Substitutions in a nanobody against a BLUF domain protein

The target is a BLUF domain-containing protein from Cytophagales.

Target sequence: MLSQLVYVSLRTSSCTEEEIQKILASCKRNNHDDDITGVLLYSKTHFVQYLEGAYKKIIALYDKIKEDQRHKNVVMITSGKLDSRIFPSWQMGARNFDGNDFDFKTQLAPNEREEFRSILSGNKHDANKTVDLMRKFFK

Starting nanobody, with both chains numbered sequentially rather than by an antibody scheme: QVQLVESGGGLVQSGDSLRLSCTASGRSIRSFLMGWYRQAPGKRRELVADIIPGGSTDYADSVKGRFTISRDNTKDTVYLQMNSLKPEDTAVYYCNAFSFEEGGEYWGKGTQVTVSS

Backbone model:
């Protein structure tokens, strides 16, 4: 069964920019083998990740992600069945959402910024709205 | 777009060494995850080695200690040094470039490596 999952977490100080590259490389390797697609949003303080794939595969990956020392306070924002992939060609895309190249505070509409801040706080959200919001970080 | 061209394949004997090269054109590879995959007849394509922009590497268990991946960003080239080759290493070797920012993947056409006993 095709499913999706979004979580938020706090990035630890040990997670340098090089560690983010290692995370993304590991995601690509695992996602290729398990037919998982998705995107990772990050800042100096937070991760927000969207995963899509077979339910058992994404739950197993999420269990591994929860134990990773490069973040903490992992909270699932939404999960559920998915009719078709949102990022079918993306083994793992990535975007710094609070950097010089992209800043969500200027790139999102006011209501979208408030919704994203609520997600960063760990609040549960509607799956469709959450996915639609995450799409705005990628073209 | 990125075009990837592999070279350095060939027929060698067990125990020999080969060096594969992959030259990219179209865009700089500085920000790409670069990798080598291989596919033997009747088998799935498998990761051999990859290297992140920062230089950290990872290897398949079957090649650890024998193969070394490296990159030269000034030449937009990735290398695979293959030592102590075995018949089991016989495969087509493919260069792979992955852009995390675009979520996109690029493949070369591959180069044949054949290791005879």
């Amino acid at each position: 069964m095709l499913s999706q999952l979004v979580y938020v977490s706090l990035r630890t100080s040990s997670c340098t920019e090089e560690e983010i590259q290692k995370i993304l490389a590991s995601c690509k390797r695992n996602n290729h083998d398990d037919d998982i697609t998705g995107v990772l949003l990050y800042s100096k303080t937070h991760f927000v990740q969207y995963l899509e794939g077979a339910y058992k595969k994404i739950i197993a990956l999420y269990d591994k992600i929860k134990e990773d020392q490069r973040h903490k306070n992992v909270v699932m924002i939404t999960s559920g069945k998915l009719d078709s992939r949102i990022f079918p060609s993306w083994q793992m895309g990535a975007r710094n959402f609070d950097g010089n190249d992209f800043d969500f505070k200027t790139q999102l509409a006011p209501n979208e910024r408030e919704e994203f801040r609520s997600i960063l706080s760990g609040n549960k959200h509607d799956a469709n709205k959450t996915v639609d919001l995450m799409r705005k970080f990628f073209k | 777009q990125v075009q990837l061209v592999e070279s350095g394949g060939g027929l060698v004997q067990s125990g020999d060494s080969l060096r594969l090269s992959c030259t990219a054109s179209g865009r700089s590879i500085r920000s790409f995850l670069m990798g080598w995959y291989r596919q033997a007849p009747g088998k799935r394509r498998e990761l051999v080695a990859d290297i992140i922009p920062g230089g950290s590497t990872d290897y398949a268990d079957s090649v650890k200690g024998r193969f070394t991946i490296s990159r030269d960003n000034t030449k937009d080239t990735v290398y695979l040094q293959m030592n102590s080759l075995k018949p089991e290493d016989t495969a087509v070797y493919y260069c792979n470039a992955f852009s995390f920012e675009e979520g996109g993947e690029y493949w070369g056409k591959g180069t044949q490596v054949t290791v005879s006993s």

All structures here are computed, and every effect on binding is a prediction rather than a measurement.

Round 1 makes G103->P in the nanobody's CDR3, and predicted affinity increases. The glycine only grazes the target's S89, W90 and Q91, whereas proline packs against S89 and W90. The neighbouring nanobody residue G104 also gains a backbone hydrogen bond with target S89. Proline restricts the backbone, so it may hold CDR3 in a shape that suits this target loop. This design becomes the baseline.

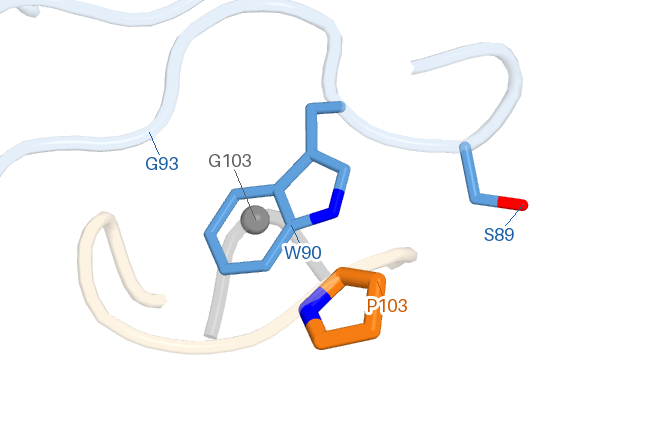
G103->P beside target S89, W90 and G93, with the old side chain gray, the new one orange and target residues blue. Each close-up shows one of several predicted models, with close polar atoms joined by dashes; the text counts only contacts that most of the models share.

Round 2 tries F98->W, also in CDR3, and predicted affinity rises. Phenylalanine lies against target K28 and Q91; tryptophan keeps both and reaches L24 and M92. The larger ring seems to bridge the target's helix and loop more fully. Nearby, the nanobody's F100 trades packing on target A25 for A94. W98 joins the baseline.

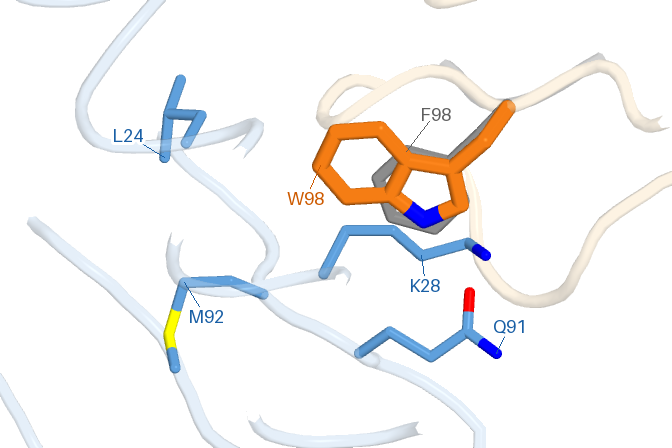
F98->W with target L24, K28, Q91 and M92.

In round 3, the CDR3 substitution F100->M causes a large decrease in predicted affinity. Phenylalanine packs on target L24 and A94 and forms a backbone hydrogen bond with A94, on a strand. Methionine lies against Q21 and L24 instead, without that bond. The hydrogen bonds from nanobody G104 to target S89 and from nanobody E105 to target Q91 also disappear, suggesting that CDR3 slips in this model. F100 stays.

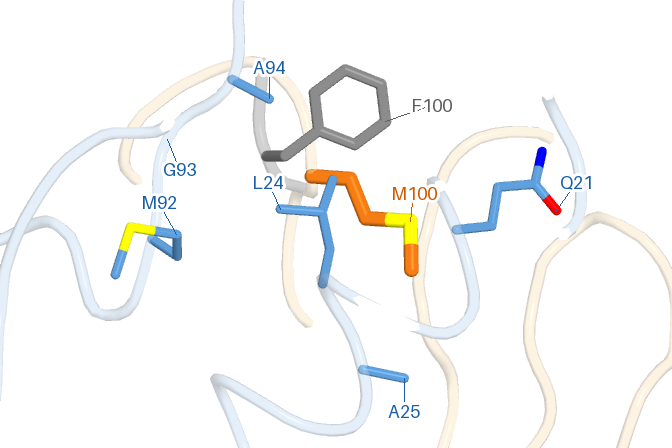
F100->M with target Q21, L24, A25, M92, G93 and A94.

Round 4 tests W98->S, and predicted affinity decreases. Serine touches and hydrogen-bonds to target K28 but cannot reach L24, Q91 or M92. The nanobody's framework residue Y37 also loses its bond to that lysine. A new polar contact apparently does not repay the loss of a broad ring, so W98 is kept.

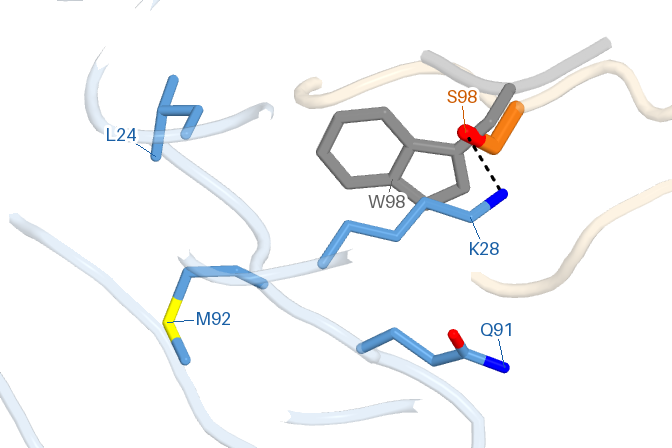
W98->S with target L24, K28, Q91 and M92.

With W98->L in round 5, predicted affinity falls. Leucine retains target K28 and Q91 but misses L24 and M92, much as the original phenylalanine does. Being hydrophobic seems insufficient here without tryptophan's reach. The baseline is unchanged.

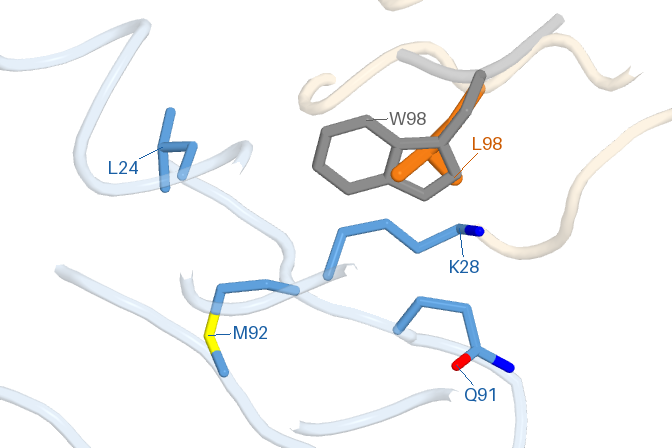
W98->L with target L24, K28, Q91 and M92.

Round 6 introduces W98->Q, and predicted affinity drops sharply. Of tryptophan's partners, glutamine keeps only target K28. The nanobody's S99 backbone gains a hydrogen bond to that lysine, but Y37 and N96 lose theirs. Lost packing and a rearranged polar network probably both contribute. W98 remains.

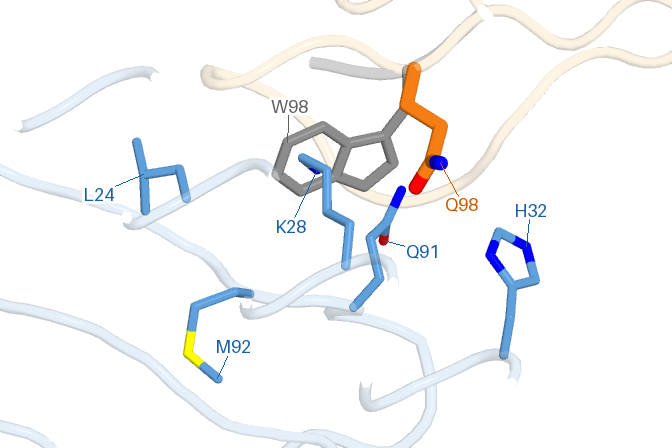
W98->Q with target L24, K28, H32, Q91 and M92.

Round 7 pairs L33->I in CDR1 with N96->D in CDR3, giving a large decrease in predicted affinity. Isoleucine keeps leucine's contact with target A25 but loses K28, while aspartate turns a hydrogen bond to K28 into a salt bridge. The nanobody's G54 loses its backbone bond to target Q21. A salt bridge may not repay the cost of stripping water from a charge, although neither substitution can be blamed alone. Both are discarded.

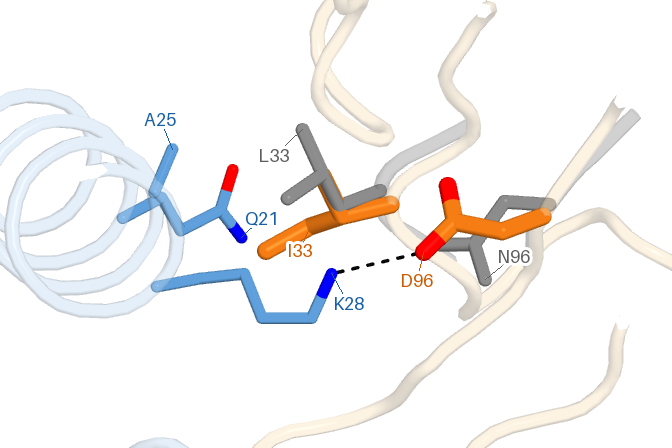
L33->I and N96->D with target Q21, A25 and K28.

Round 8 combines D50->Y in CDR2 with F100->Y, and predicted affinity goes down. Y50 packs on target A25 but gives up aspartate's salt bridge with R29, and nanobody D58 stops packing on that arginine. Y100 preserves phenylalanine's contacts and adds target G93. The lost charge pair is therefore the likelier cause, though it is not tested separately. Neither is carried forward.

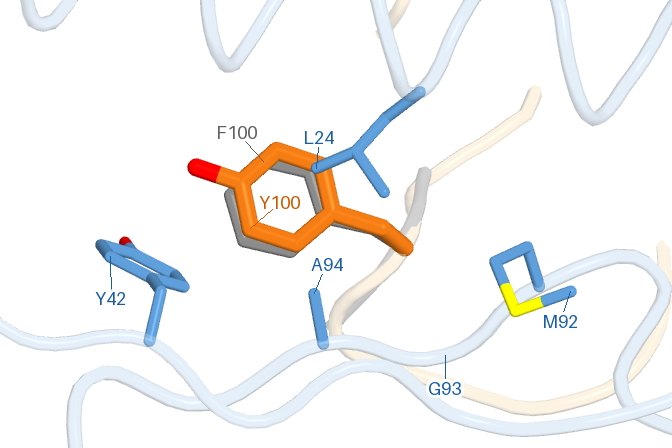
F100->Y with target L24, Y42, M92, G93 and A94.

Predicted affinity falls steeply when round 9 makes N96->G. Glycine has no side chain to replace asparagine's hydrogen bond to target K28. The effect spreads within the nanobody: Y37 lets go of target K28, W98 of L24, and F100 stops packing on A94. Asparagine may help support the base of CDR3, and it is retained.

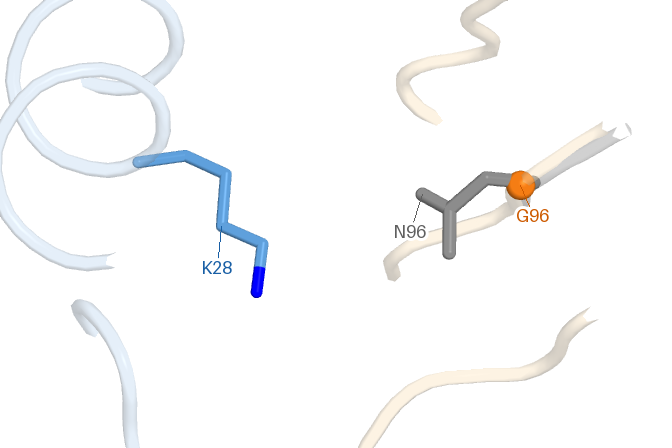
N96->G with target K28.

Round 10 tries P103->A, which lowers predicted affinity. Alanine packs on target S89 and W90 just as proline does, so the contacts do not explain the difference. Proline's advantage over both glycine and alanine is consistent with a benefit from backbone rigidity. P103 stays.

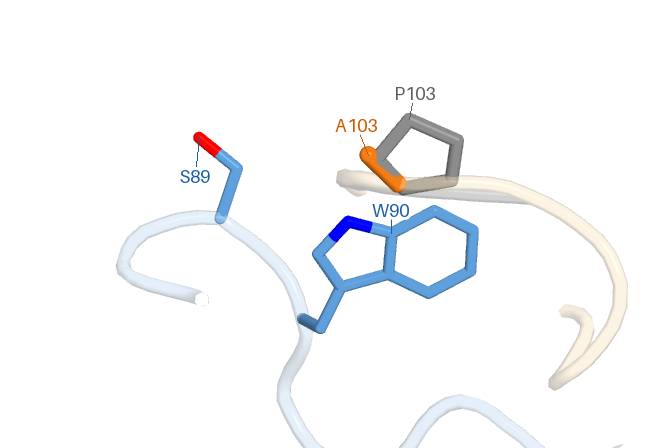
P103->A with target S89 and W90.

In round 11, P53->T in CDR2 leaves predicted affinity about the same. Threonine only brushes target Q21, where proline packs against it, and nanobody G54 loses its backbone bond to Q21. These contacts seem to contribute little on their own. The baseline keeps P53.

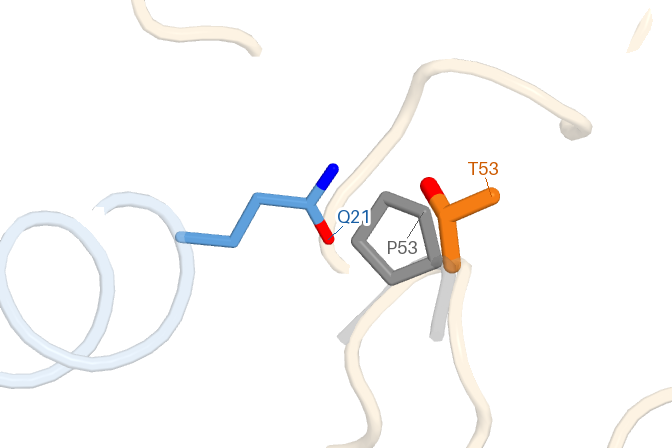
P53->T with target Q21.

Round 12 makes L33->F together with E105->Q in CDR3, and predicted affinity increases. Leucine touches target A25 and K28, while phenylalanine spreads across Q21, L24 and A25, a stretch of helix that offers a ring some nonpolar surface. Glutamine replaces glutamate's salt bridge to target K28 with a hydrogen bond, and packs on Q91 instead of bonding to it. Nanobody N96 loses its bond to K28, so that particular bond appears dispensable. The credit cannot be divided between the substitutions, and both enter the baseline.

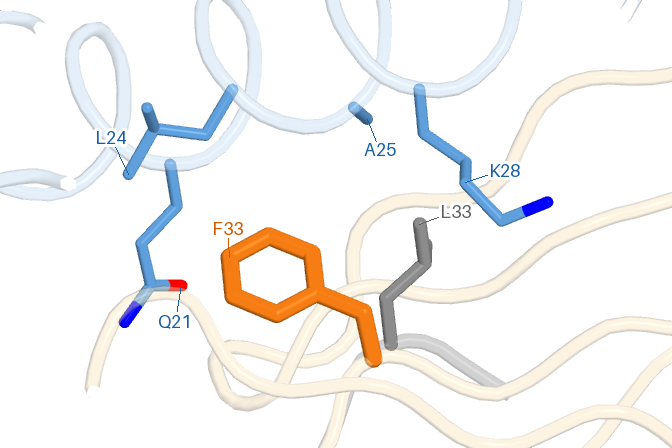
L33->F with target Q21, L24, A25 and K28.

Round 13 repeats F100->M on this baseline, and predicted affinity is essentially unchanged. Methionine now keeps the packing on target L24 and A94, adds G93, and preserves the backbone bond to A94. The contrast with round 3 suggests that staying paired with the target's strand matters more than having a ring, and that a substitution's effect depends on its surroundings. With no gain, F100 is kept.

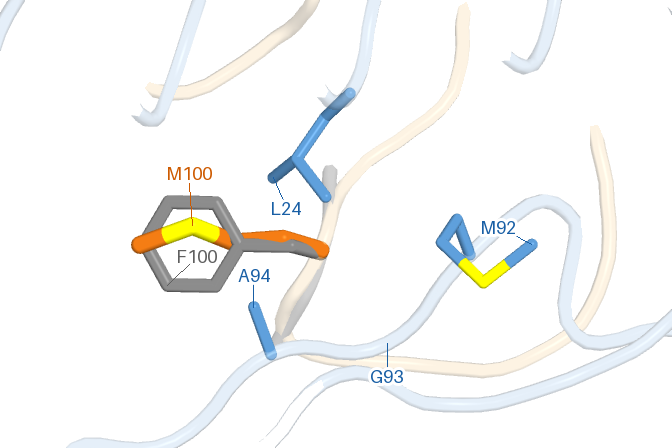
F100->M with target L24, M92, G93 and A94.

Round 14 combines I52->F and P53->T in CDR2, and predicted affinity decreases greatly. F52 extends isoleucine's contact with target Q21 to K22 and A25, T53 again only skims Q21, and nanobody W98 loses target Q91. Because P53->T alone is neutral on an earlier baseline, suspicion falls on F52. Its bulk may crowd the nanobody's F33, which touches the same part of the helix. The pair is dropped.

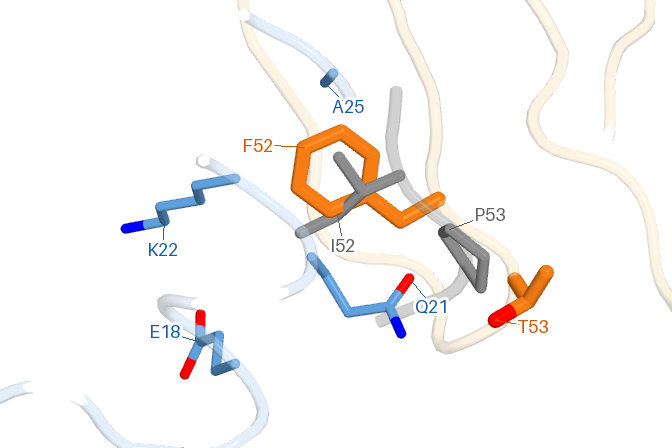
I52->F and P53->T with target E18, Q21, K22 and A25.

Round 15 tests S56->Y in CDR2, with little change in predicted affinity. Serine hardly reaches target E18 and K22, whereas tyrosine packs on K22. Covering a flexible lysine at what seems to be the interface's edge may be worth little. S56 remains.

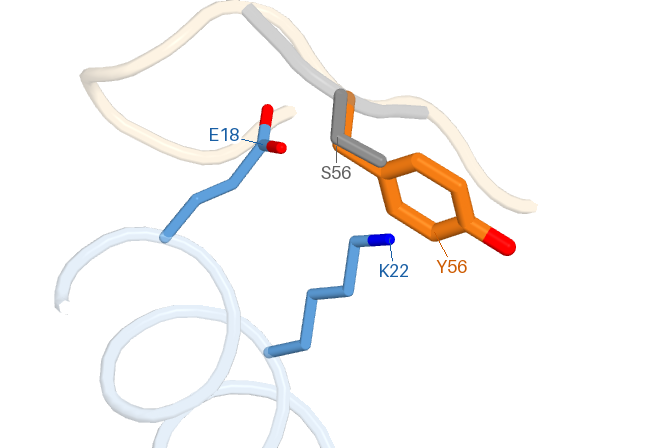
S56->Y with target E18 and K22.

For W98->L with F100->Y in round 16, the predicted loss of affinity is large. Leucine keeps target K28 and Q91 but loses L24, while tyrosine reproduces phenylalanine's contacts. Round 5 points to leucine as part of the cause, but the contacts do not show why the loss is greater here. Neither is adopted.

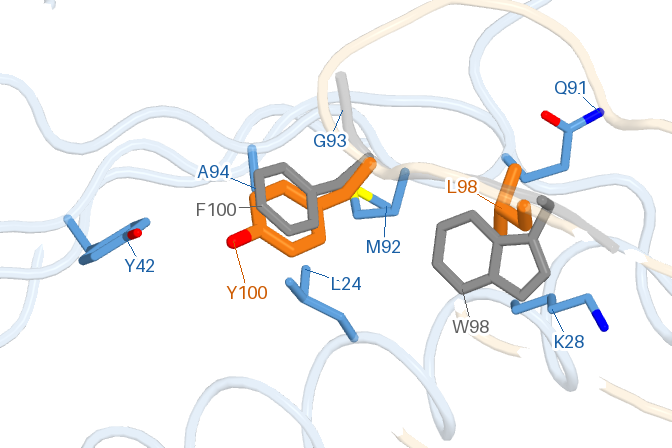
W98->L and F100->Y with target L24, K28, Y42, Q91, M92, G93 and A94.

Round 17 makes G54->E in CDR2 and G104->A in CDR3, and predicted affinity falls sharply. E54 keeps the backbone bond to target Q21 and packs on Q21 and E18, but brings its negative charge close to that of E18. A104 loses glycine's backbone bond to target S89, perhaps because alanine cannot adopt the same conformation. Either could be responsible, and both glycines stay.

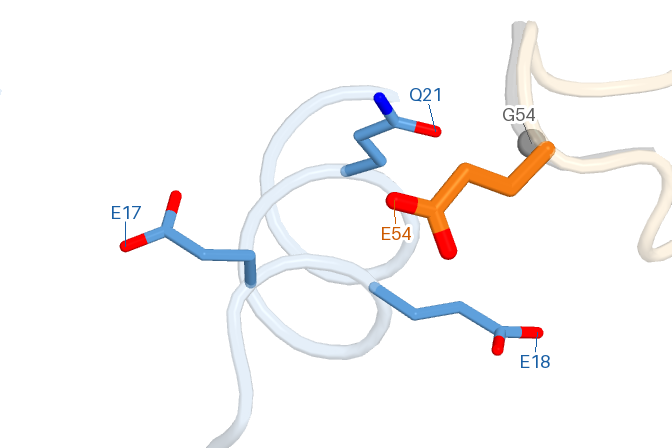
G54->E with target E17, E18 and Q21.

The best design is the baseline from round 12, carrying L33->F, F98->W, G103->P and E105->Q. Its predicted affinity is far higher than that of the starting nanobody, and its interface is modelled with confidence.

Final sequence: QVQLVESGGGLVQSGDSLRLSCTASGRSIRSFFMGWYRQAPGKRRELVADIIPGGSTDYADSVKGRFTISRDNTKDTVYLQMNSLKPEDTAVYYCNAWSFEEPGQYWGKGTQVTVSS

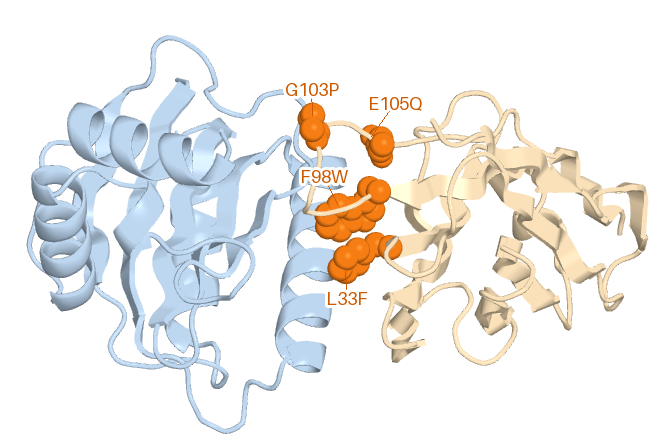
The final complex, with the target pale blue, the nanobody pale orange and the side chains that differ from the start as orange spheres.

The predictions favor a binder that spans the target's helix around L24 and K28 and the loop and strand from S89 to A94. In the nanobody, that means tryptophan at 98, proline at 103, and a residue at 100 that covers target L24 while pairing with the A94 backbone, which phenylalanine does more consistently than methionine. Phenylalanine at 33 and glutamine at 105 are favored as a pair. Target K28 is well served by the neutral polar side chains of nanobody Y37 and Q105, while target R29 pairs with the acidic D50 and D58.

The predictions argue against smaller side chains at nanobody position 98 and against glycine at 96. On evidence from paired substitutions only, they also discourage aspartate at 96, removing the charge at 50, added bulk at 52, an acid near target E18 and replacing G104. Nanobody positions 53 and 56 tolerate the substitutions tried, but with no predicted gain.